# Tuning a minibinder against serine O-acetyltransferase

The target is serine O-acetyltransferase from Pseudomonadota.

Target sequence, possibly a single domain: MLTINSLDTCSRQELEAYASLIGNRGKLLSGAEIHPRSEIGRRFILDHGWGVVIGETSVIGDDCYMLGGVTLGAAGIAGNSSVKRHPTLGDRVQIGAFARIFGNIHIGNDVFIGTHCCVTYSIASGSIVTLRSETQVVRDGVTPHASDRTA

Starting minibinder: MHFKKRIILDSQDPKAEKIAKKIAKEFVKKVKDSEDSIEKVEEILEKHAKKHGIDEAYLVFQLAKYILKNQ

Modelled complex:
């Protein structure tokens, strides 16, 4: 039996070009950049996933949930090697919108990471990570003059 | 064009991987040396997503993973 359409007949550059063309389609369909070498467990839910970036060496366990705008990134920017440099998530991790998780760190099972959190160190299983915001400052749109301050 | 609100992914899906393997063979045959490579990629992905009743973005993920796995 002949395998006439085998990828084995393609150069490395050709395979990279094909993956790029296919990846561009995925970005248009989903709004997310998910590196195909990332390891993603079963039933991973990407919900409202525009703006998500999942880097090449990321590992995501089973039953994880991720909202949009989340980044699983490396600690450095340019010049990264192929070495493990992106986060590893355990099972049942929930990640709120626009959270940023950087580096070769471990997020334990059953962790919740809240909206806008920036996480750069490993988080123990069962933890809840939130960005503390106690109040909003609501000001009158008309700023009093100096004379008003003596009242 | 409209965006999907929810996509379910699984990088270890033997059924989807089998589909991706078939598409990769067709992709190489039809896209290699084609002047219309972008349109051919779109046509192949849309056709197979419809044929197999699977989400196209999921199919994209599985196909790209399969292609790079065989480097």
């Amino acid at each position: 039996m002949l395998t006439i359409n085998s990828l084995d007949t393609c150069s490395r550059q050709e395979l990279e070009a094909y993956a790029s063309l296919i990846g561009n389609r995925g970005k248009l369909l989903s709004g997310a950049e998910i590196h195909p070498r990332s390891e993603i467990g079963r039933r991973f839910i990407l919900d409202h996933g525009w703006g998500v970036v999942i880097g090449e060496t990321s590992v995501i366990g089973d039953d994880c949930y991720m909202l949009g705008g989340v980044t699983l990134g490396a600690a450095g920017i340019a010049g990264n090697s192929s070495v493990k440099r992106h986060p590893t998530l355990g099972d049942r991790v929930q990640i709120g919108a626009f959270a940023r998780i950087f580096g070769n760190i471990h997020i334990g099972n059953d962790v919740f990471i809240g909206t806008h959190c920036c996480v750069t160190y490993s988080i123990a299983s069962g933890s809840i990570v939130t960005l503390r915001s106690e109040t909003q400052v609501v000001r009158d749109g008309v700023t009093p003059h100096a004379s008003d301050r003596t009242a | 064009m409209h965006f999907k609100k929810r996509i379910i992914l699984d990088s270890q899906d033997p059924k989807a991987e089998k589909i991706a393997k078939k598409i990769a063979k067709e992709f190489v045959k039809k896209v290699k040396d084609s002047e219309d490579s972008i349109e051919k990629v779109e046509e192949i992905l849309e056709k197979h997503a419809k044929k197999h009743g699977i989400d196209e973005a999921y199919l994209v993920f599985q196909l790209a993973k399969y292609i790079l796995k065989n480097q």

All structures and binding changes described here are computational predictions, not experimental observations.

## Trial 1: L9I+E26R+L63N+K65Y

Problem: Is the L9I+E26R+L63N+K65Y variant predicted to bind worse than the starting design?

Solution: Yes, far worse, and the model cannot place it reliably on the target. Originally, the binder's strand residue Leu9 rests against target Ile40 and Phe44, while Glu26 in binder helix 1 has no lasting partner. In binder helix 3, Leu63 covers target Ile22, and Lys65 hydrogen-bonds to the target backbone at Pro36 and Ser38. Making position 63 polar or removing the lysine's amine could be costly, but neither is tested alone. The starting design remains the current lead.

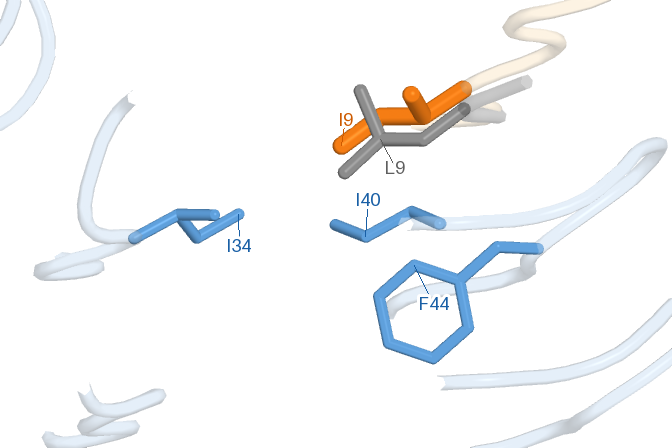
L9I, with the old side chain in gray, the new one in orange and target Ile34, Ile40 and Phe44 in blue. In every panel, a dashed line is a polar contact in that particular model; the discussion ignores those that don't recur across predictions.

## Trial 2: L9I+F27I

Problem: True or false: L9I+F27I would boost predicted affinity.

Solution: True, computed affinity goes up. Binder Ile9 keeps leucine's contacts and adds a backbone hydrogen bond with target Arg43, while nearby binder Ser11 shifts its bonding from target Ile40 to Gly41. In helix 1, the smaller Ile27 retains target Tyr18 but lets go of Ile22. Isoleucine's beta-branched shape may suit the strand, though either mutation could be responsible. Both carry forward.

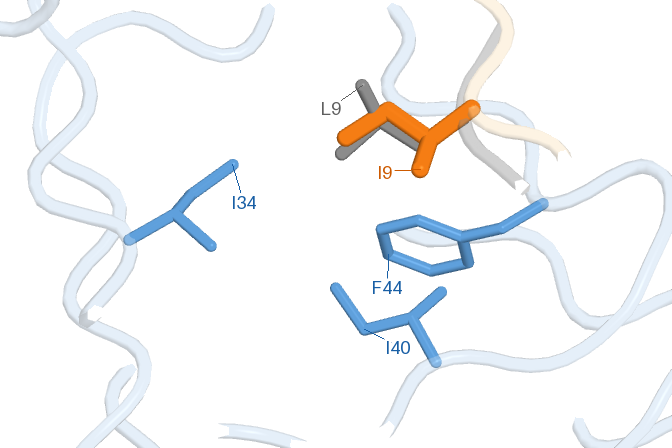
L9I beside target Ile34, Ile40 and Phe44.

## Trial 3: K5G+V28A+I67V

Problem: Is K5G+V28A+I67V a gain-of-affinity combination in the model?

Solution: No, it reduces predicted affinity. Binder loop residue Gly5 keeps the backbone bond to target His48 but loses lysine's packing there. On the binder's helices, Val28 sits against target Ser6 whereas Ala28 only grazes Leu7, and Val67 scarcely reaches target Leu15, which isoleucine covers. Trimming all three side chains probably leaves less surface buried. The current lead stands.

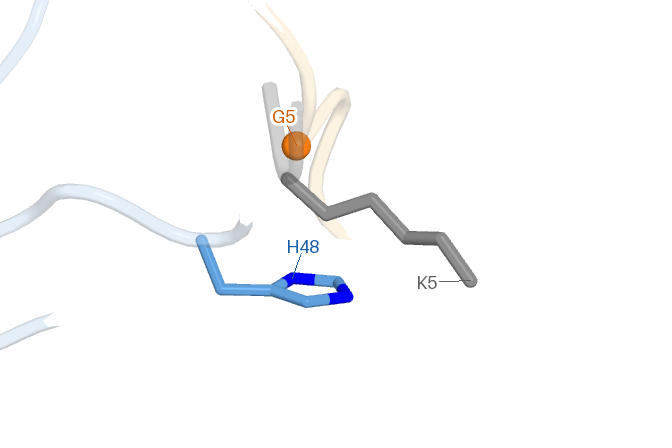
K5G beside target His48.

## Trial 4: I8H

Problem: What would you expect if I8H were applied to the current lead?

Solution: Expect much weaker binding. On the binder's strand, Ile8 lies against target Arg43, whereas His8 meets Ile45. The following binder loop also loosens: Asp10 and Ser11 lose their bonds to the target backbone, and Gln12 leaves target Arg42. This lone mutation suggests that isoleucine helps hold both strand and loop in position, and Ile8 stays.

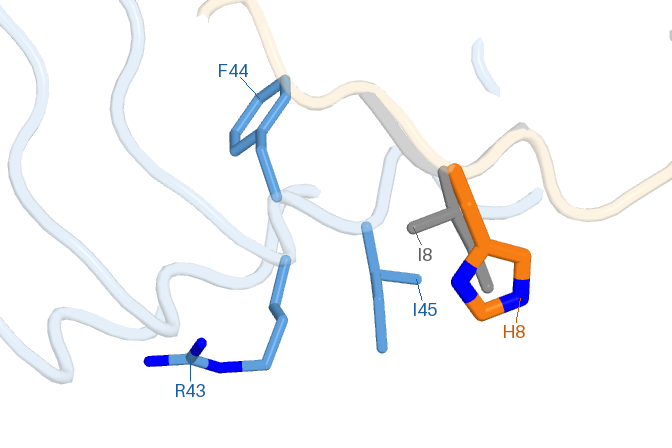
I8H with target Arg43, Phe44 and Ile45.

## Trial 5: S37K+V41I+Q71A

Problem: Is S37K+V41I+Q71A modelled as a worse binder than the current lead?

Solution: No, it is predicted to be better. In binder helix 2, Val41 only brushes target Ile22, but the longer Ile41 settles against Tyr18 and Leu21. The binder's terminal Ala71 trades hydrogen bonds with target Glu16 and Arg37 for contact with Leu15. Binder position 37 has no stable partner either way. Improved nonpolar packing is a plausible explanation, and all three mutations are kept.

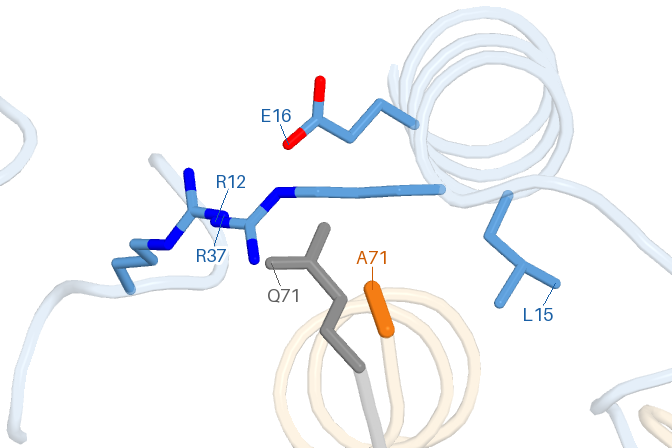
Q71A with target Arg12, Leu15, Glu16 and Arg37.

## Trial 6: K5G+V28A+A64M+L68Q

Problem: True or false: K5G+V28A+A64M+L68Q would raise computed affinity.

Solution: True, predicted affinity rises. In binder helix 3, Ala64 reaches only target Pro36, while flexible Met64 also spreads over Ala19, Ile22 and Gly23. Binder Gln68 keeps target Pro36 and Arg37 but gives up Glu16 and Ala19. Binder Gly5 preserves its backbone bond, and Ala28 eases away from target Leu7 and Cys10. Methionine filling a nonpolar hollow is an attractive explanation, though its effect is not isolated. All four join the current lead, including two from the unsuccessful trial 3.

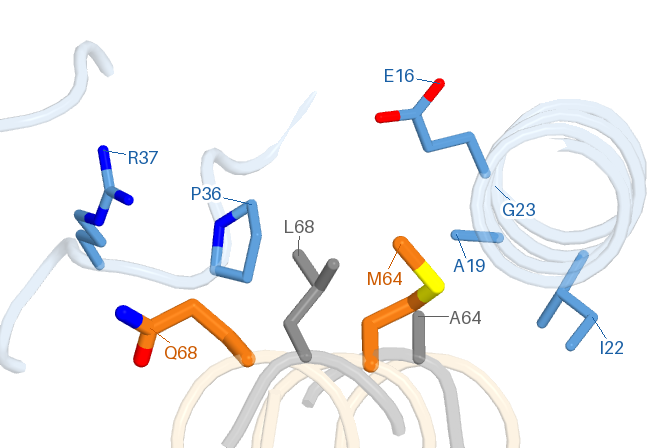
L68Q and A64M with target Glu16, Ala19, Ile22, Gly23, Pro36 and Arg37.

## Trial 7: D10N+K29Y

Problem: Does D10N+K29Y bring a predicted gain in affinity?

Solution: No, modelled affinity falls. The binder's loop residue Asp10 forms a salt bridge with target Arg42. Neutral Asn10 cannot, and instead hydrogen-bonds to the backbone of target Arg43. Position 29 in binder helix 1 makes no persistent contact as lysine or tyrosine, so the lost charge is the likelier cause. Neither mutation is kept.

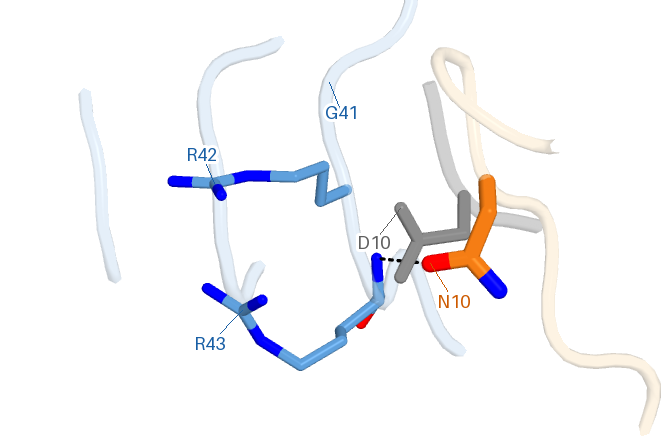
D10N near target Gly41, Arg42 and Arg43.

## Trial 8: I38M

Problem: What should we expect from putting I38M into the binder?

Solution: Expect roughly unchanged binding. At this site in binder helix 2, isoleucine and methionine both lean on target Leu21, which apparently accepts either hydrophobic shape. The current lead keeps Ile38.

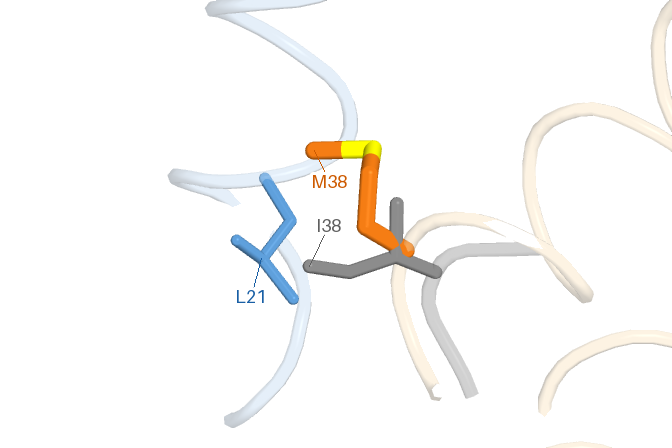
I38M beside target Leu21.

## Trial 9: K25R+A28D+M64V

Problem: Is the K25R+A28D+M64V variant predicted to bind less well than the current lead?

Solution: Yes, far less well. Binder Val64 still meets target Ile22 and Pro36 but falls short of Ala19 and Gly23. In binder helix 1, Arg25 loses lysine's contact with target Ser6, and Asp28 presses a charge against target Cys10. An underfilled hollow and a partly buried carboxylate may both contribute. The variant is dropped.

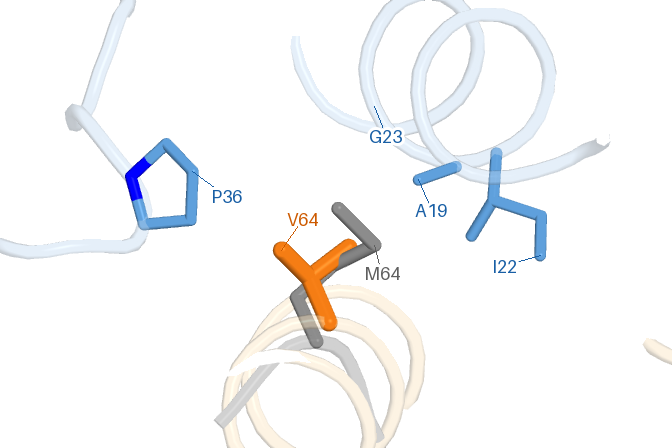
M64V with target Ala19, Ile22, Gly23 and Pro36.

## Trial 10: K4S+K25D

Problem: True or false: K4S+K25D would strengthen modelled binding.

Solution: False; predicted affinity stays level. Binder loop position 4, previously unengaged, gains a hydrogen bond from its backbone to target His48, while binder Asp25 loses touch with target Ser6. These effects may cancel, or both may be minor. The current lead is unchanged.

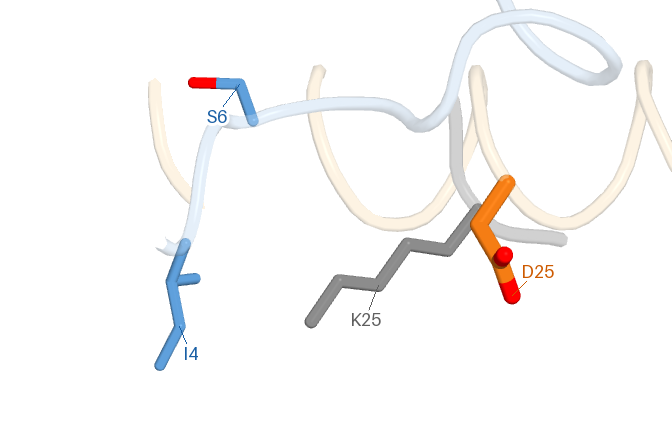
K25D near target Ile4 and Ser6.

## Trial 11: Q12T+I41A+A57R+Q68S

Problem: Is Q12T+I41A+A57R+Q68S predicted to gain affinity?

Solution: No, computed affinity drops sharply. Binder Ala41 loses isoleucine's hold on target Leu21 and Ile22, Ser68 no longer reaches target Arg37, and Thr12 only skims target Arg42. In binder helix 3, bulky Arg57 keeps target Leu29 and adds Ser30. Lost hydrophobic packing at position 41 would fit trial 5, but the blame cannot be separated. None carries forward.

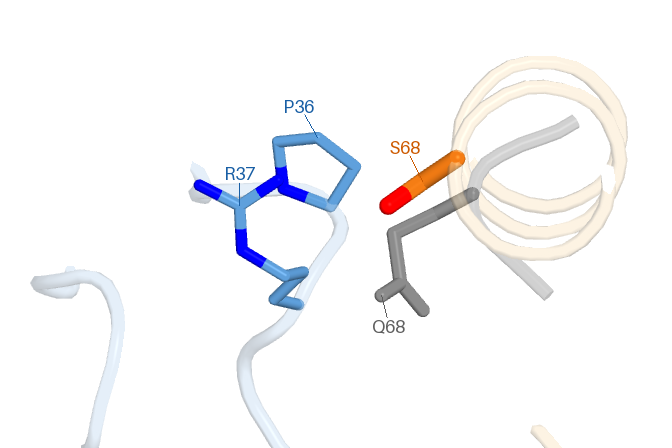
Q68S beside target Pro36 and Arg37.

## Trial 12: S11Q+A28Q+V31L

Problem: What would you expect of S11Q+A28Q+V31L against this target?

Solution: Expect weaker binding. Binder Gln11 rests on target Ile40 but lacks serine's backbone hydrogen bond with Gly41. In binder helix 1, Gln28 engages target Leu7, Cys10 and Tyr18 more fully than alanine, and Leu31 keeps valine's contact with target Tyr18. The extra packing may fail to repay a disturbed loop. The current lead stays.

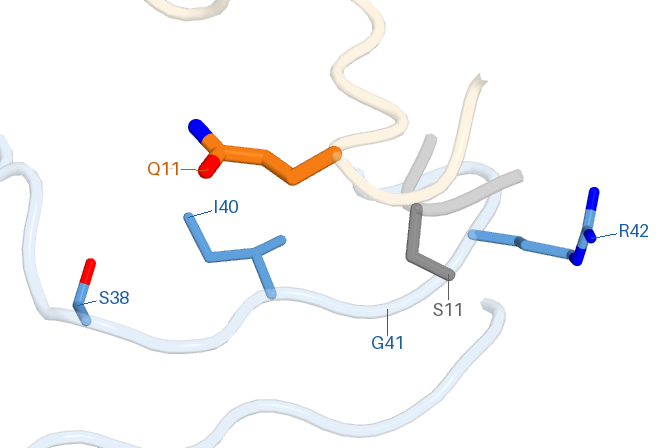
S11Q with target Ser38, Ile40, Gly41 and Arg42.

## Trial 13: Q12E+A28T+M64F+N70L

Problem: Does the model make Q12E+A28T+M64F+N70L a worse binder than the current lead?

Solution: Yes, predicted binding is worse. Several contacts look attractive: binder Glu12 adds a salt bridge with target Arg42, Thr28 meets target Ser11 and Leu15, and Leu70 in helix 3 engages target Arg12. Binder Phe64, however, loses methionine's contact with target Ile22. A rigid ring may fit this hollow poorly, although the contacts do not settle the cause. All four are discarded.

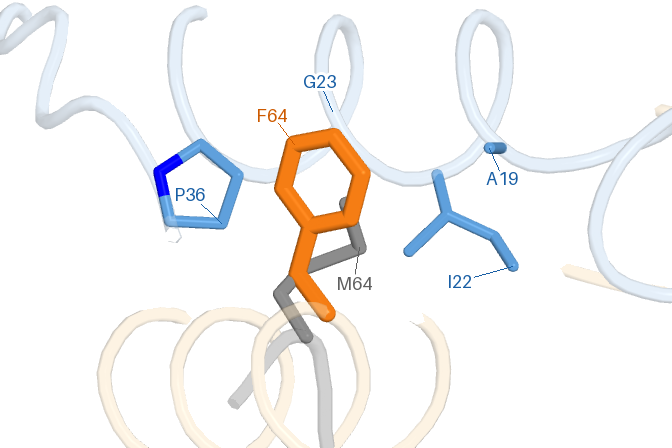
M64F with target Ala19, Ile22, Gly23 and Pro36.

## Trial 14: R6H+M64K+Y66I

Problem: True or false: R6H+M64K+Y66I would improve predicted affinity.

Solution: False; computed affinity falls steeply. On the binder's strand, His6 loses arginine's salt bridge with target Asp47 and its contact with Ile45. Binder Lys64 bonds to the backbone of target Ile34 but leaves Ala19 and Ile22. Position 66 in binder helix 3 stays unengaged. Breaking an ion pair and bringing charge into a nonpolar site could both hurt. The current lead holds.

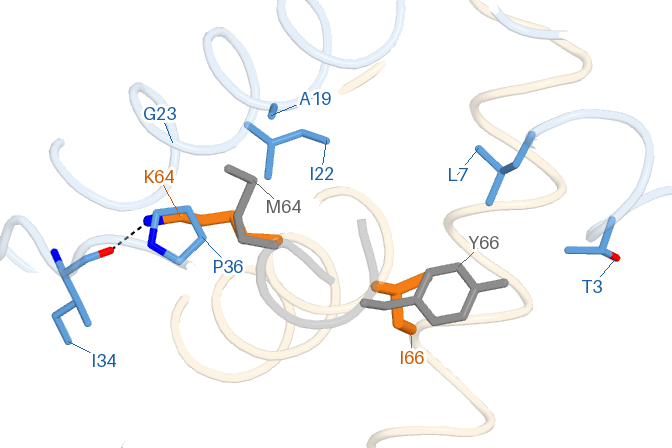
M64K and Y66I with target Thr3, Leu7, Ala19, Ile22, Gly23, Ile34 and Pro36.

## Trial 15: R6Y+K37R

Problem: Is R6Y+K37R a gain-of-affinity pair in the model?

Solution: No, it lowers predicted affinity. Binder Tyr6 preserves packing with target Ile45 and Asp47 but cannot form the salt bridge. In binder helix 2, Arg37 swaps a glancing contact with target Tyr18 for a firmer one with Leu21. Together with trial 14, this suggests that positive charge matters at position 6. Neither mutation is adopted.

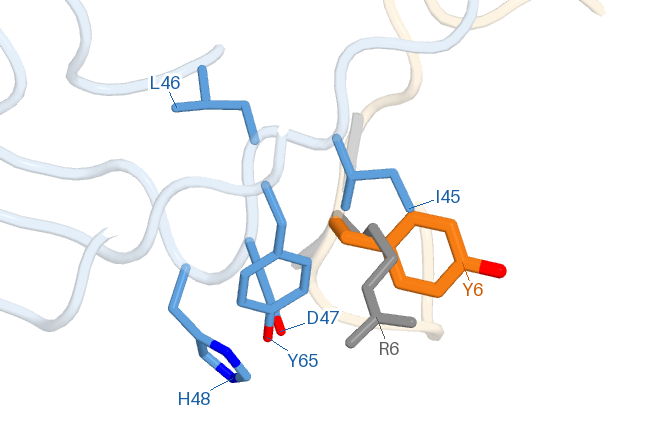
R6Y with target Ile45, Leu46, Asp47, His48 and Tyr65.

## Trial 16: V60A

Problem: What would you expect if the current lead took on V60A?

Solution: Expect much stronger binding. In binder helix 3, Val60 presses on target Ile22 and Gly26, which Ala60 merely brushes. Elsewhere, binder Lys32 gains a salt bridge with target Glu14 and a bond to the Thr9 backbone, and binder Asp10 meets target Arg43. Binder Ile7, Ile27 and Phe61 lose some packing. Alanine favors helices and may let the proteins settle together with less crowding, though the contacts alone do not explain so large a gain. V60A is kept.

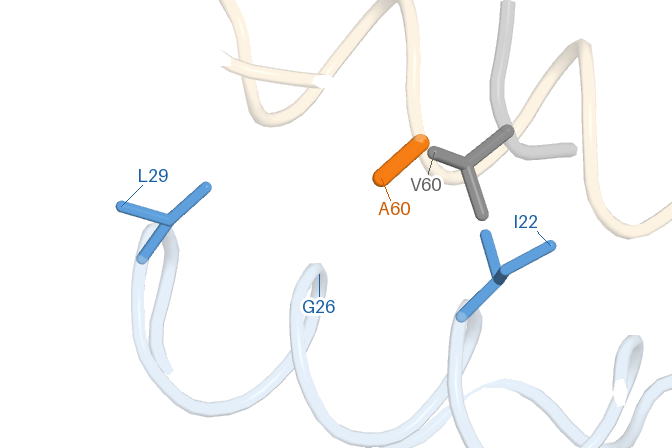
V60A with target Ile22, Gly26 and Leu29.

## The final design

The overall best carries K5G+L9I+F27I+V28A+S37K+V41I+V60A+A64M+L68Q+Q71A. It is predicted to bind far better than the starting design, with a confidently modelled interface.

Final sequence: MHFKGRIIIDSQDPKAEKIAKKIAKEIAKKVKDSEDKIEKIEEILEKHAKKHGIDEAYLAFQLMKYIQKNA

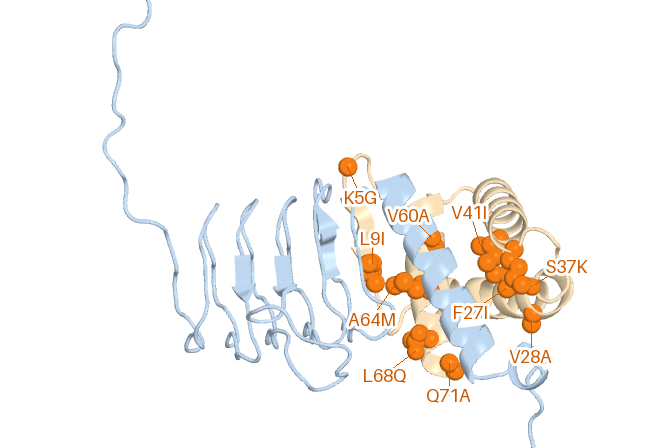
The final complex, with the target in pale blue, the binder in pale orange and the mutated side chains as orange spheres.

## What this target wants

The predictions favor a binder strand and flanking loops that pair with the target backbone from Gly41 to His48. They prefer isoleucine at binder positions 8 and probably 9, a small serine at 11, and complementary charges: Arg6 facing target Asp47, and Asp10 near target Arg42 and Arg43.

On the binder's helices, they favor nonpolar side chains sized to their sites: Ile41 against target Leu21 and Ile22, flexible Met64 between target Ala19 and Pro36, and small Ala60 opposite target Gly26. Binder Glu42 and Glu56 pair with target Arg25, and Phe61 covers target Ala32 and Ile34, though these positions are never varied.

The clearest things to avoid are histidine at binder position 8 and valine's extra bulk at 60, each tested alone. Combined mutations also argue, less firmly, against removing the charges at 6 and 10, shrinking 41, or putting a short, aromatic or charged residue in place of Met64.